# Substitutions in an antibody against a tetratricopeptide repeat protein

The target is a tetratricopeptide repeat protein from an Acidobacteriota bacterium: MSHEKHYEKGMEHFAEDQLELAIEELKQALEANPEFGDALHALTMCYYHHGDLDQALEYGKRFRDQEPSNPLAYTSLSMIYNAKGMVPEAEEMGAKAKSAEQSDGSEH

The starting antibody Fv, numbered sequentially along its heavy (H:) and light (L:) chains, is: VH: EVKLVESGGGLVKPGGSLKLSCAASGFTFSSYAMSWIRQTPEKRLEWVATINRNGNSTYYPDSVKGRFTISKDNARNTLYLQMSSLRSGDTALYYCTRPIPYSYGLEVWGQGTTVTVSS VL: DVLMTQTPLSLPVSLGDQASISCRSSQSLLDMYGDYALEWYLQKPGQSPKLLIYKASSRASGVPDRFSGSGSGTDFTLKISRVEAEDLGVYYCFQSLFFPLTFGSGTKLEIK

Predicted structure:
């Protein structure tokens, strides 16, 4: 099964609030394509809402590495650091998210 | 029919303790983060506590951190707020709330239970 | 902490008027989903707050289409196209993105 098909199944589970099943499929998407930014983003969201903040952070950092100009990568990390009580790190990522958001509003 | 019903409010002296309960019905309680919001006599709304869906992460503003404990019992569909070292500034109407899924935006509110801290 | 600034604090209107309420946050409210984590609530006298708008612009279930939300980043607006008597009360904005979660101070919509 393609990484895209695994991702689609994972997102169906996510929409139905079946976080464990979503995580399972999204991890299979990454086994097929380790650089799949959409799956890294989706895993970040799943682990954040599951309450596994260390896992959310790990996948959030990988998502940022794959999509360094995407504002969502930085706001994801900012939200995770904020939830962990890591204020300086959350503020740094928030500033980067704001900068990326302003740049993303322009065609480049 | 989604419903949240708070109880356990009352009059308490400064330094006292009180435990609020919120009975939930009409939804899968274990699937939701839950929050307590309070409304002061001046009508300001203040966030008090949040607990994630499985109960293993809790969050508080500095004003109540160390004095209040949020917990949930998924088997009983009940959210709790244990309050201790109460101060006059804790006087408020306390609401139990359920968010929009995957957000902390507050879709469902109970009718609230009043806590009055007075000597 | 994210500061939420509402203006005006009091908004006198005649029935049928358009009303507009502003909310500004001290930080961008873009969330990990690409939505803005900004909500609007109405509290009618003697009632609990009721959710009107979430994700800055989505109406909650049962909310009339005369209510609309807009904005992005740090600047958000709630509009009521034709004020009805049932719309009177206090409106609060709320950011649901960063702990501590914070409300605006409220805007009282009242009859002139």
């Amino acid at each position: 099964m393609s990484h895209e098909k695994h991702y689609e199944k994972g997102m169906e589970h996510f929409a139905e609030d079946q976080l464990e099943l979503a995580i399972e499929e999204l991890k299979q998407a990454l086994e097929a394509n380790p650089e799949f930014g959409d799956a890294l983003h989706a895993l970040t969201m799943c682990y954040y809402h599951h309450g596994d903040l260390d896992q959310a952070l790990e996948y959030g950092k990988r998502f940022r590495d794959q999509e360094p100009s995407n504002p969502l990568a930085y706001t994801s990390l900012s939200m995770i650091y904020n939830a962990k009580g890591m204020v300086p790190e959350a503020e740094e990522m928030g500033a980067k998210a704001k900068s990326a958001e302003q740049s993303d509003g322009s065609e480049h | 029919e989604v419903k949240l019903v708070e109880s356990g409010g009352g009059l308490v002296k400064p330094g006292g303790s009180l435990k609020l309960s919120c009975a939930a019905s009409g939804f899968t309680f274990s699937s939701y983060a839950m929050s307590w919001i309070r409304q002061t006599p001046e009508k300001r709304l203040e966030w008090v506590a949040t607990i994630n869906r499985n109960g293993n992460s809790t969050y508080y503003p500095d004003s109540v951190k160390g004095r209040f404990t949020i917990s949930k019992d998924n088997a009983r569909n009940t959210l709790y707020l244990q309050m201790s070292s109460l101060r006059s500034g804790d006087t408020a109407l306390y609401y139990c709330t359920r968010p929009i899924p995957y957000s902390y935006g507050l879709e469902v509110w109970g009718q609230g239970t009043t806590v009055t801290v007075s000597s | 902490d994210v500061l939420m600034t509402q203006t005006p604090l009091s908004l006198p209107v005649s029935l049928g008027d358009q009303a507009s309420i502003s909310c500004r946050s001290s930080q961008s409210l873009l969330d990990m989903y690409g939505d803005y984590a900004l909500e609007w609530y109405l509290q009618k006298p003697g009632q609990s707050p009721k959710l009107l708008i979430y994700k800055a612009s989505s109406r909650a279930s049962g909310v009339p289409d005369r209510f609309s939300g807009s904005g992005s980043g740090t600047d958000f607006t709630l509009k009521i196209s034709r004020v009805e008597a049932e719309d009177l009360g206090v409106y609060y904005c709320f950011q649901s993105l960063f702990f501590p979660l914070t409300f605006g101070s409220g805007t009282k919509l009242e009859i002139k």

Nothing here is measured in the laboratory; all structures and binding effects are computational predictions.

## 1. Position L:36

In CDR-L1, L:Tyr36 hydrogen-bonds to the target's Glu101 (target residues carry no prefix). What does arginine in its place do to binding?

It severely impairs predicted binding, so the starting design remains the parent, the best design so far. The mutant finds no reliable pose. Arginine might seem a natural partner for glutamate, but complementary charges alone do not ensure a fit.

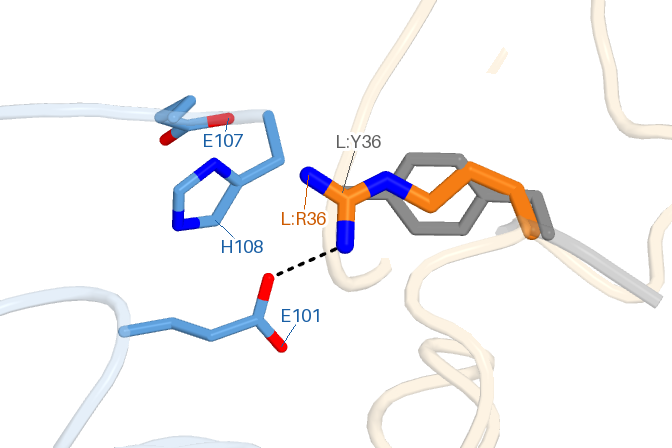
Arginine in place of L:Tyr36 is shown with Glu101, with the old side chain gray, the new one orange and target residues blue. In every panel, a dashed line is a polar contact in that particular model; the discussion ignores those that don't recur across predictions.

## 2. Position L:98

L:Phe98, in CDR-L3, rests against Ser78, Met79 and Asn82. Should tryptophan in its place be avoided?

Yes, predicted binding drops sharply. Tryptophan keeps Ser78 and Asn82 and reaches Gly94, but loses Met79. The larger ring probably cannot settle where phenylalanine does.

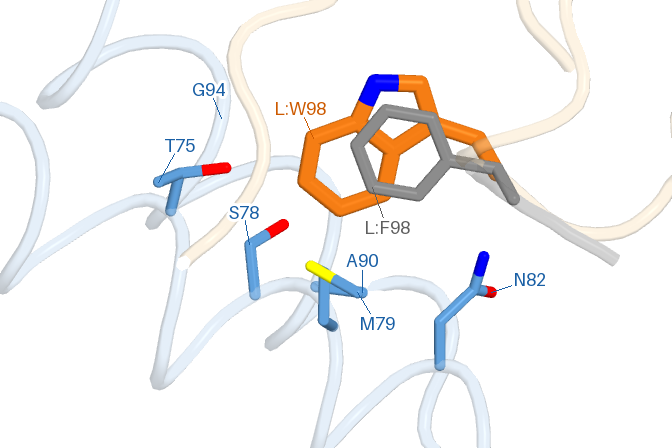
Tryptophan in place of L:Phe98 is shown with Ser78, Met79, Asn82 and Gly94.

## 3. Position L:31

L:Asp31, in CDR-L1, lies against Met79. Is phenylalanine in its place a gain, a loss or neutral?

It is a large predicted loss. The ring meets Met45 and His49, and the antibody shifts. New heavy-chain contacts form with Gly51 and Asp17, but H:Tyr102 in CDR-H3 loses its hydrogen bond to Asp17 and its packing on Leu19 and His49. A bulky hydrophobic group here seems to unsettle the wider interface.

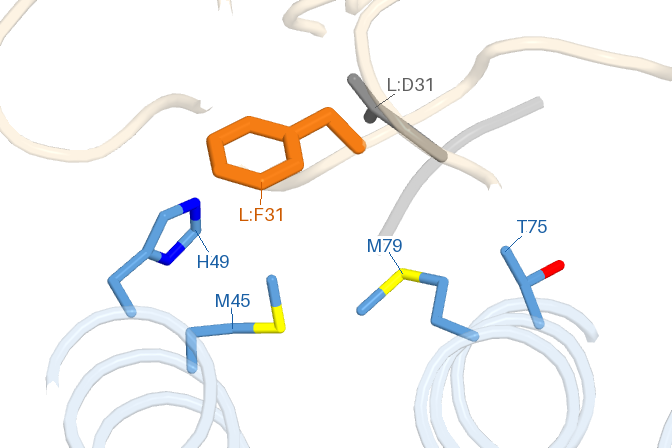
Phenylalanine in place of L:Asp31 is shown with Met45, His49 and Met79.

## 4. Position L:99

L:Phe99, in CDR-L3, packs against Ala83 while its backbone hydrogen-bonds to Asn82. Will arginine in its place make the antibody bind worse?

Yes, much worse in the prediction. The antibody adopts a different pose, with arginine only grazing Tyr7, Glu8 and Asp38. The nonpolar surface of Ala83 likely suits a ring better than a charge.

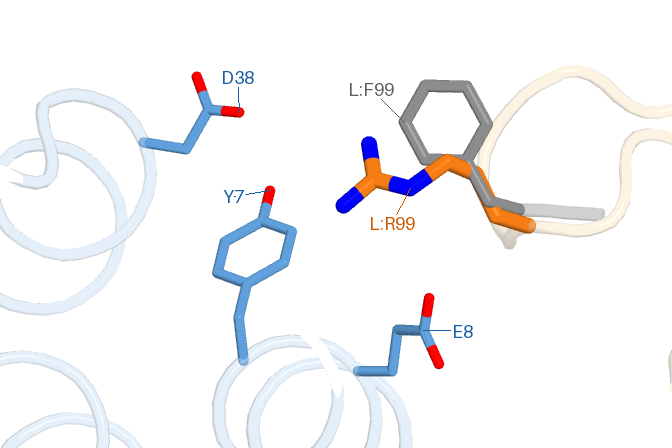
Arginine in place of L:Phe99 is shown with Tyr7, Glu8 and Asp38, with the parent superposed on the mutant's pose.

## 5. Position L:31

The parent still has L:Asp31 against Met79. How does isoleucine in its place affect binding?

It greatly weakens predicted binding. Isoleucine only brushes Leu72, and the pose shifts. Contacts appear elsewhere with Gly51, His49 and Phe14, but H:Tyr102 loses His49 and its hydrogen bonds to Asp17 and the Phe14 backbone. Aspartate's small, polar side chain may help shape the loop in a way hydrophobic ones cannot.

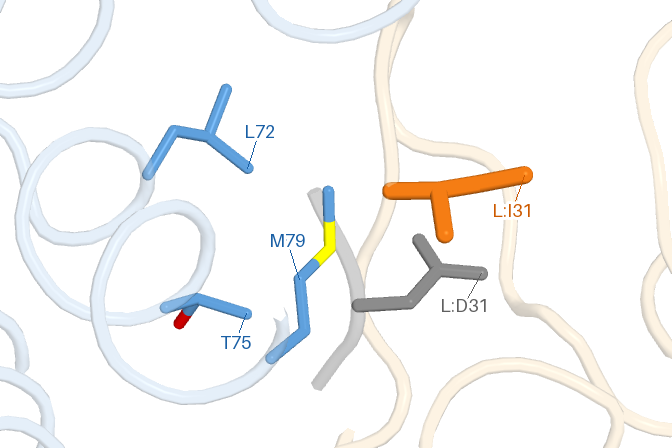
Isoleucine in place of L:Asp31 is shown with Leu72, Thr75 and Met79.

## 6. Position H:53

H:Arg53, in CDR-H2, forms a salt bridge with Asp17 and leans on Leu19. Is glutamate in its place something to avoid?

Yes, computed binding falls steeply, and no dependable pose emerges. Reversing the charge presumably turns attraction to Asp17 into repulsion.

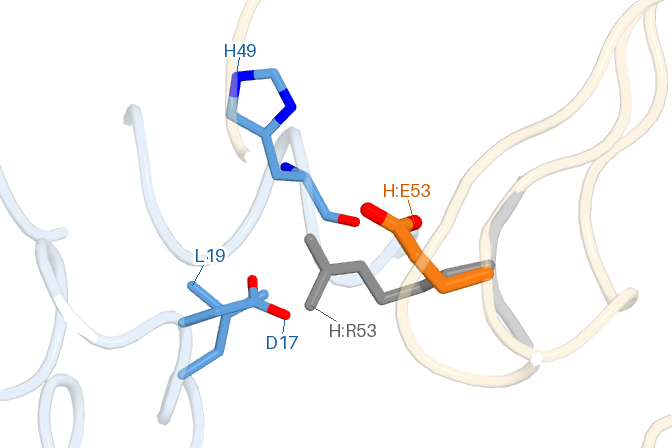
Glutamate in place of H:Arg53 is shown with Asp17, Leu19 and His49, with the mutant superposed on the parent's pose.

## 7. Position H:57

H:Ser57, in CDR-H2, makes only glancing contact with Gly51. Does glycine in its place count as a gain, a loss or neither?

It is a predicted gain, and this mutant becomes the parent. Glycine has no lasting contact with the target, so the contacts do not explain the improvement.

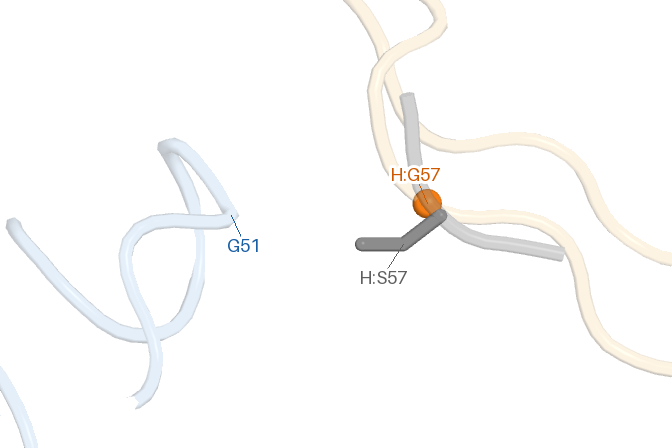
Glycine in place of H:Ser57 is shown with Gly51.

## 8. Position L:33

L:Tyr33, in CDR-L1, packs against Phe14, Met45 and His49, and also hydrogen-bonds to His49. Is a mutant with phenylalanine in its place going to bind worse?

No, it is predicted to bind better, and the substitution is carried forward. The ring keeps all three packing partners without the hydrogen bond. In this largely nonpolar patch, burying a hydroxyl may cost more than its bond repays.

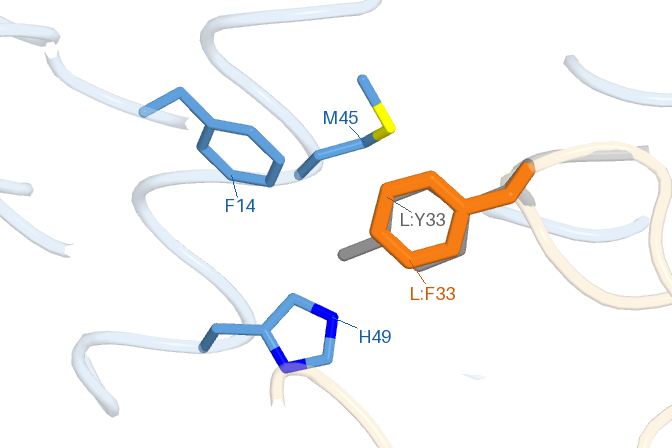
Phenylalanine in place of L:Tyr33 is shown with Phe14, Met45 and His49.

## 9. Position L:32

L:Met32, in CDR-L1, nestles among Met45, Tyr48, Ser76 and Met79, and its backbone hydrogen-bonds to His41. What happens to binding with serine in its place?

Predicted binding hardly changes, so the parent stays. Serine gives up Tyr48, keeps the other contacts and adds hydrogen bonds to His41 and Ser76. Elsewhere, H:Arg53 and H:Tyr102 lose their bonds to Asp17, and L:Phe33 loses His49. The gains and losses may roughly cancel.

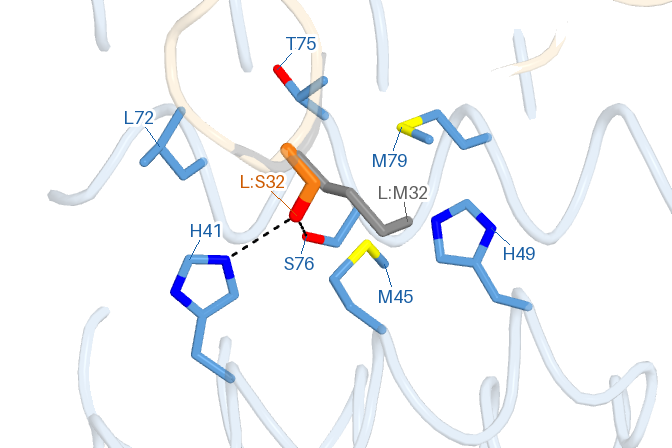
Serine in place of L:Met32 is shown with His41, Met45, Ser76 and Met79.

## 10. Position L:31

In the current parent, L:Asp31 lightly touches Leu72, Thr75 and Met79. Should we steer clear of tyrosine in its place?

Yes, predicted binding is far weaker. Tyrosine hydrogen-bonds to His49 and packs on Met79, but its neighbors rearrange. L:Phe33 picks up Met11 and His41, while L:Met32 gains Phe14 and loses Tyr48, Ser76 and its backbone bond to His41. As with phenylalanine and isoleucine, a larger, more hydrophobic side chain appears to disturb the surrounding contacts.

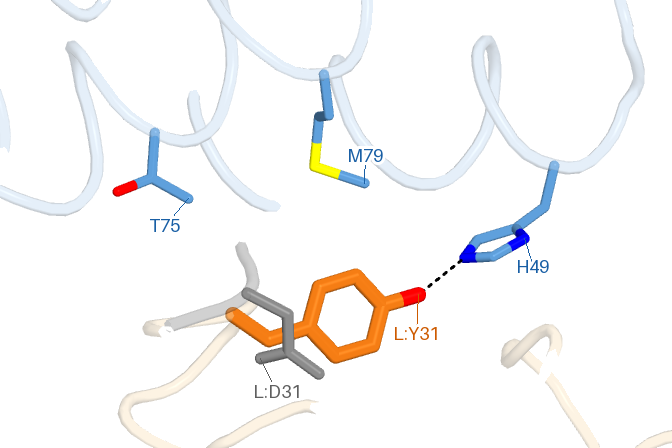
Tyrosine in place of L:Asp31 is shown with His49, Thr75 and Met79.

## 11. Position L:97

L:Leu97, in CDR-L3, sits against Met79. Would you call valine in its place a gain, a loss or neutral?

The prediction is a gain, and valine joins the parent. It still packs on Met79. The shorter hydrophobic side chain may fit more comfortably, though the contacts show no difference.

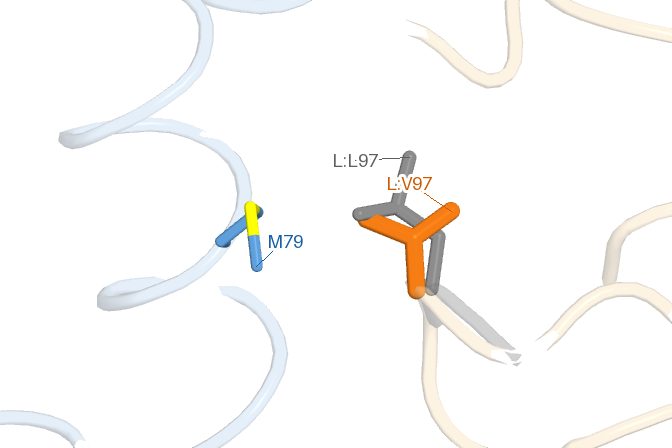
Valine in place of L:Leu97 is shown with Met79.

## 12. Position L:32

L:Met32 still contacts Met45, Tyr48, Ser76 and Met79, with its backbone bonded to His41. Does leucine in its place make binding worse?

Yes, predicted binding is worse, and methionine stays. Leucine keeps all the same partners, so the contacts give no explanation. Perhaps its branched shape fits poorly where flexible methionine and small serine are both accommodated.

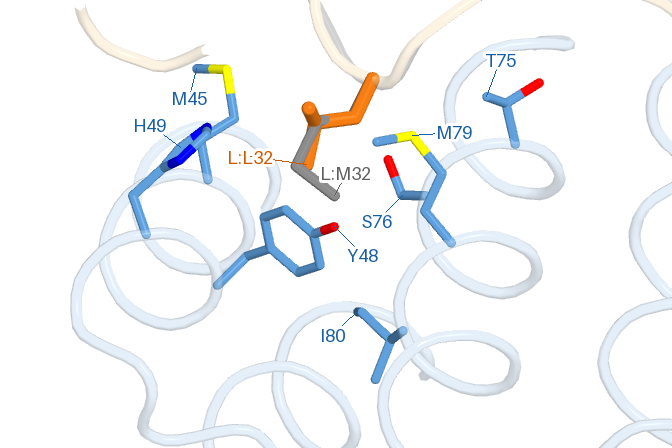
Leucine in place of L:Met32 is shown with Met45, Tyr48, Ser76 and Met79.

## 13. Position H:57

H:Gly57 has no persistent contact with the target. What does leucine in its place mean for binding?

It has essentially no predicted effect, and glycine is retained. Leucine packs against Gly51 and Leu53, and H:Asn56 gains a hydrogen bond to the Gly51 backbone. Meanwhile, H:Asn54 loses a hydrogen bond to His50 and L:Phe99 leaves Ala83. There seems to be room here, but filling it trades some contacts for others.

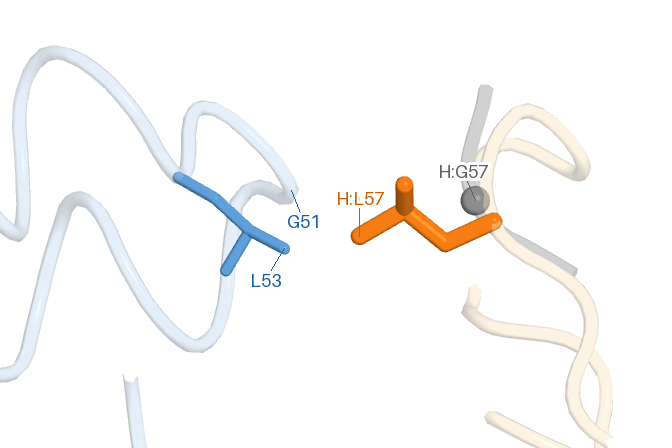
Leucine in place of H:Gly57 is shown with Gly51 and Leu53.

## 14. Position H:54

H:Asn54, in CDR-H2, hydrogen-bonds to both the backbone and the side chain of His50. Should alanine in its place be avoided?

Not necessarily; it is predicted to be neutral, though the parent keeps asparagine. Alanine merely skims His50. The lost bonds probably contribute little overall, perhaps because water can replace them.

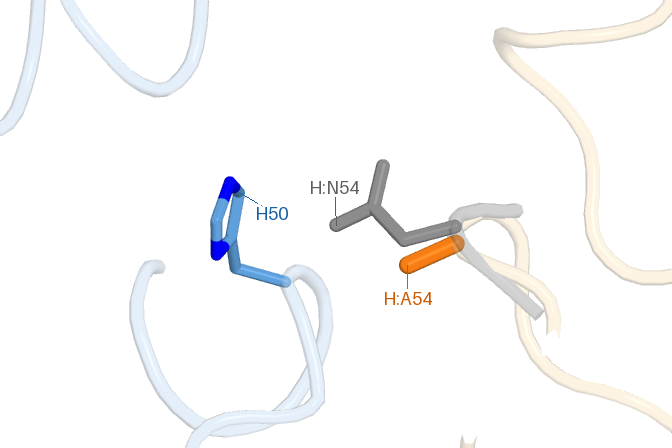
Alanine in place of H:Asn54 is shown with His50.

## 15. Position L:34

L:Gly34, in CDR-L1, just grazes Leu72. Is methionine in its place favorable, unfavorable or neutral?

It is strongly unfavorable for predicted binding. Methionine finds no stable partner, and the pose shifts, separating L:Leu30 from Leu72 and L:Tyr36 from Glu101. Glycine may permit a backbone turn or close approach that a long side chain prevents.

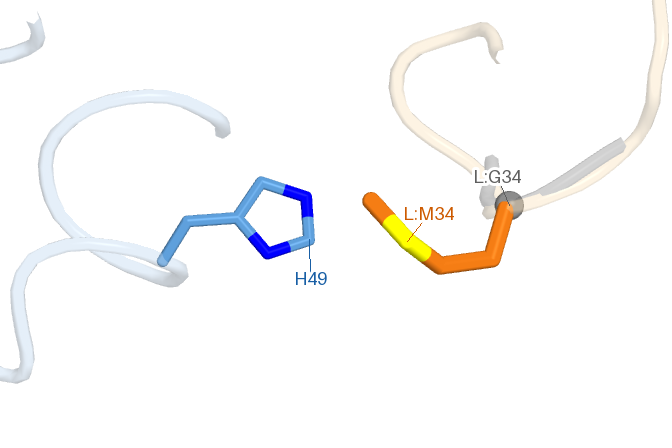
Methionine in place of L:Gly34 is shown with His49, with the parent superposed on the mutant's pose.

## 16. Position L:36

The parent's L:Tyr36 hydrogen-bonds to Glu101. Will the antibody bind worse with methionine in its place?

No, it is expected to bind about equally, and tyrosine stays. Methionine makes no sustained target contact, so the hydrogen bond looks dispensable. The large loss with arginine, although in an earlier parent, therefore probably reflects arginine's own charge or shape.

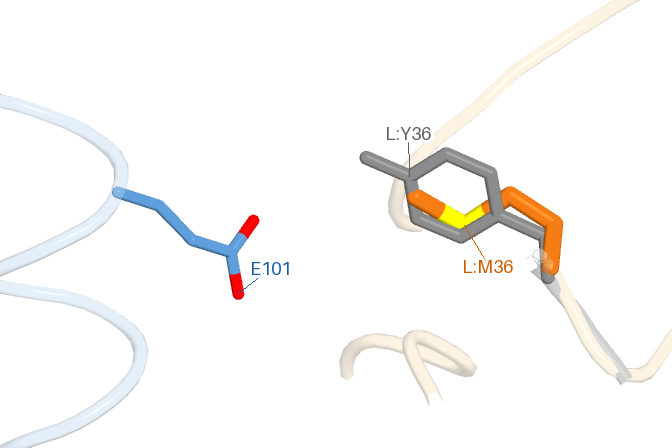
Methionine in place of L:Tyr36 is shown with Glu101.

## 17. Position L:98

L:Phe98 still rests on Ser78, Met79 and Asn82. How does binding respond to lysine in its place?

Predicted binding is about the same, so the parent stands. Lysine keeps all three partners and adds a hydrogen bond to Ser78. Its flexible carbon chain can apparently stand in for the ring, preserving the Met79 contact that tryptophan loses.

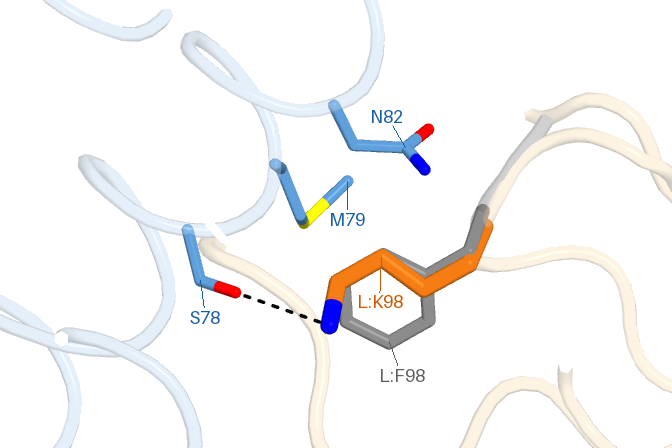
Lysine in place of L:Phe98 is shown with Ser78, Met79 and Asn82.

## What the target wants from a binder

The best design overall has glycine in place of H:Ser57, phenylalanine in place of L:Tyr33 and valine in place of L:Leu97. It has a confidently modelled interface and is predicted to bind far better than the starting antibody.

Its sequence is: VH: EVKLVESGGGLVKPGGSLKLSCAASGFTFSSYAMSWIRQTPEKRLEWVATINRNGNGTYYPDSVKGRFTISKDNARNTLYLQMSSLRSGDTALYYCTRPIPYSYGLEVWGQGTTVTVSS VL: DVLMTQTPLSLPVSLGDQASISCRSSQSLLDMFGDYALEWYLQKPGQSPKLLIYKASSRASGVPDRFSGSGSGTDFTLKISRVEAEDLGVYYCFQSVFFPLTFGSGTKLEIK

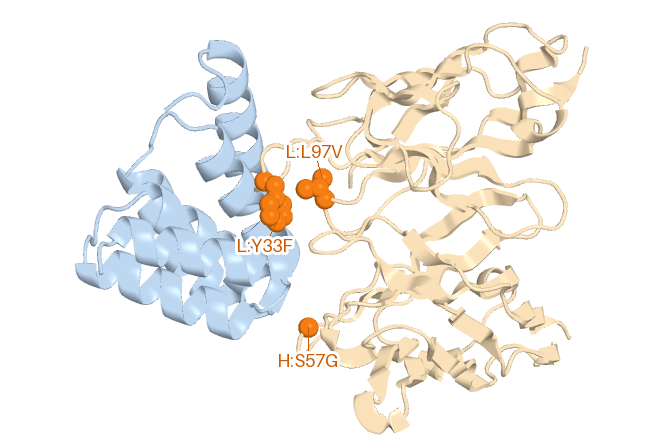
The final complex is shown with the target pale blue, the antibody pale orange and the side chains that differ from the start as orange spheres.

The predictions favor well-fitted, mostly nonpolar packing on the target's helices. That means phenylalanine at L:33 against Phe14, Met45 and His49, valine at L:97 against Met79, and phenylalanine at L:99 against Ala83. Methionine or serine suits L:32, between Met45 and Met79, and phenylalanine or lysine suits L:98.

Beside the target's Asp17 loop, they favor arginine at H:53. Nearby, H:Tyr102 contacts Phe14, Asp17, Leu19 and His49, though it is never itself substituted. In CDR-L1, the small L:Asp31 and L:Gly34 matter more than their sparse contacts suggest. At H:57, glycine is preferred to serine, and leucine does about as well as glycine. The hydrogen bonds from the side chains of L:33, L:36 and H:54 appear optional.

The predictions argue against large hydrophobic or aromatic residues at L:31, methionine at L:34, leucine at L:32, tryptophan at L:98, arginine at L:36 or L:99, and a negative charge at H:53.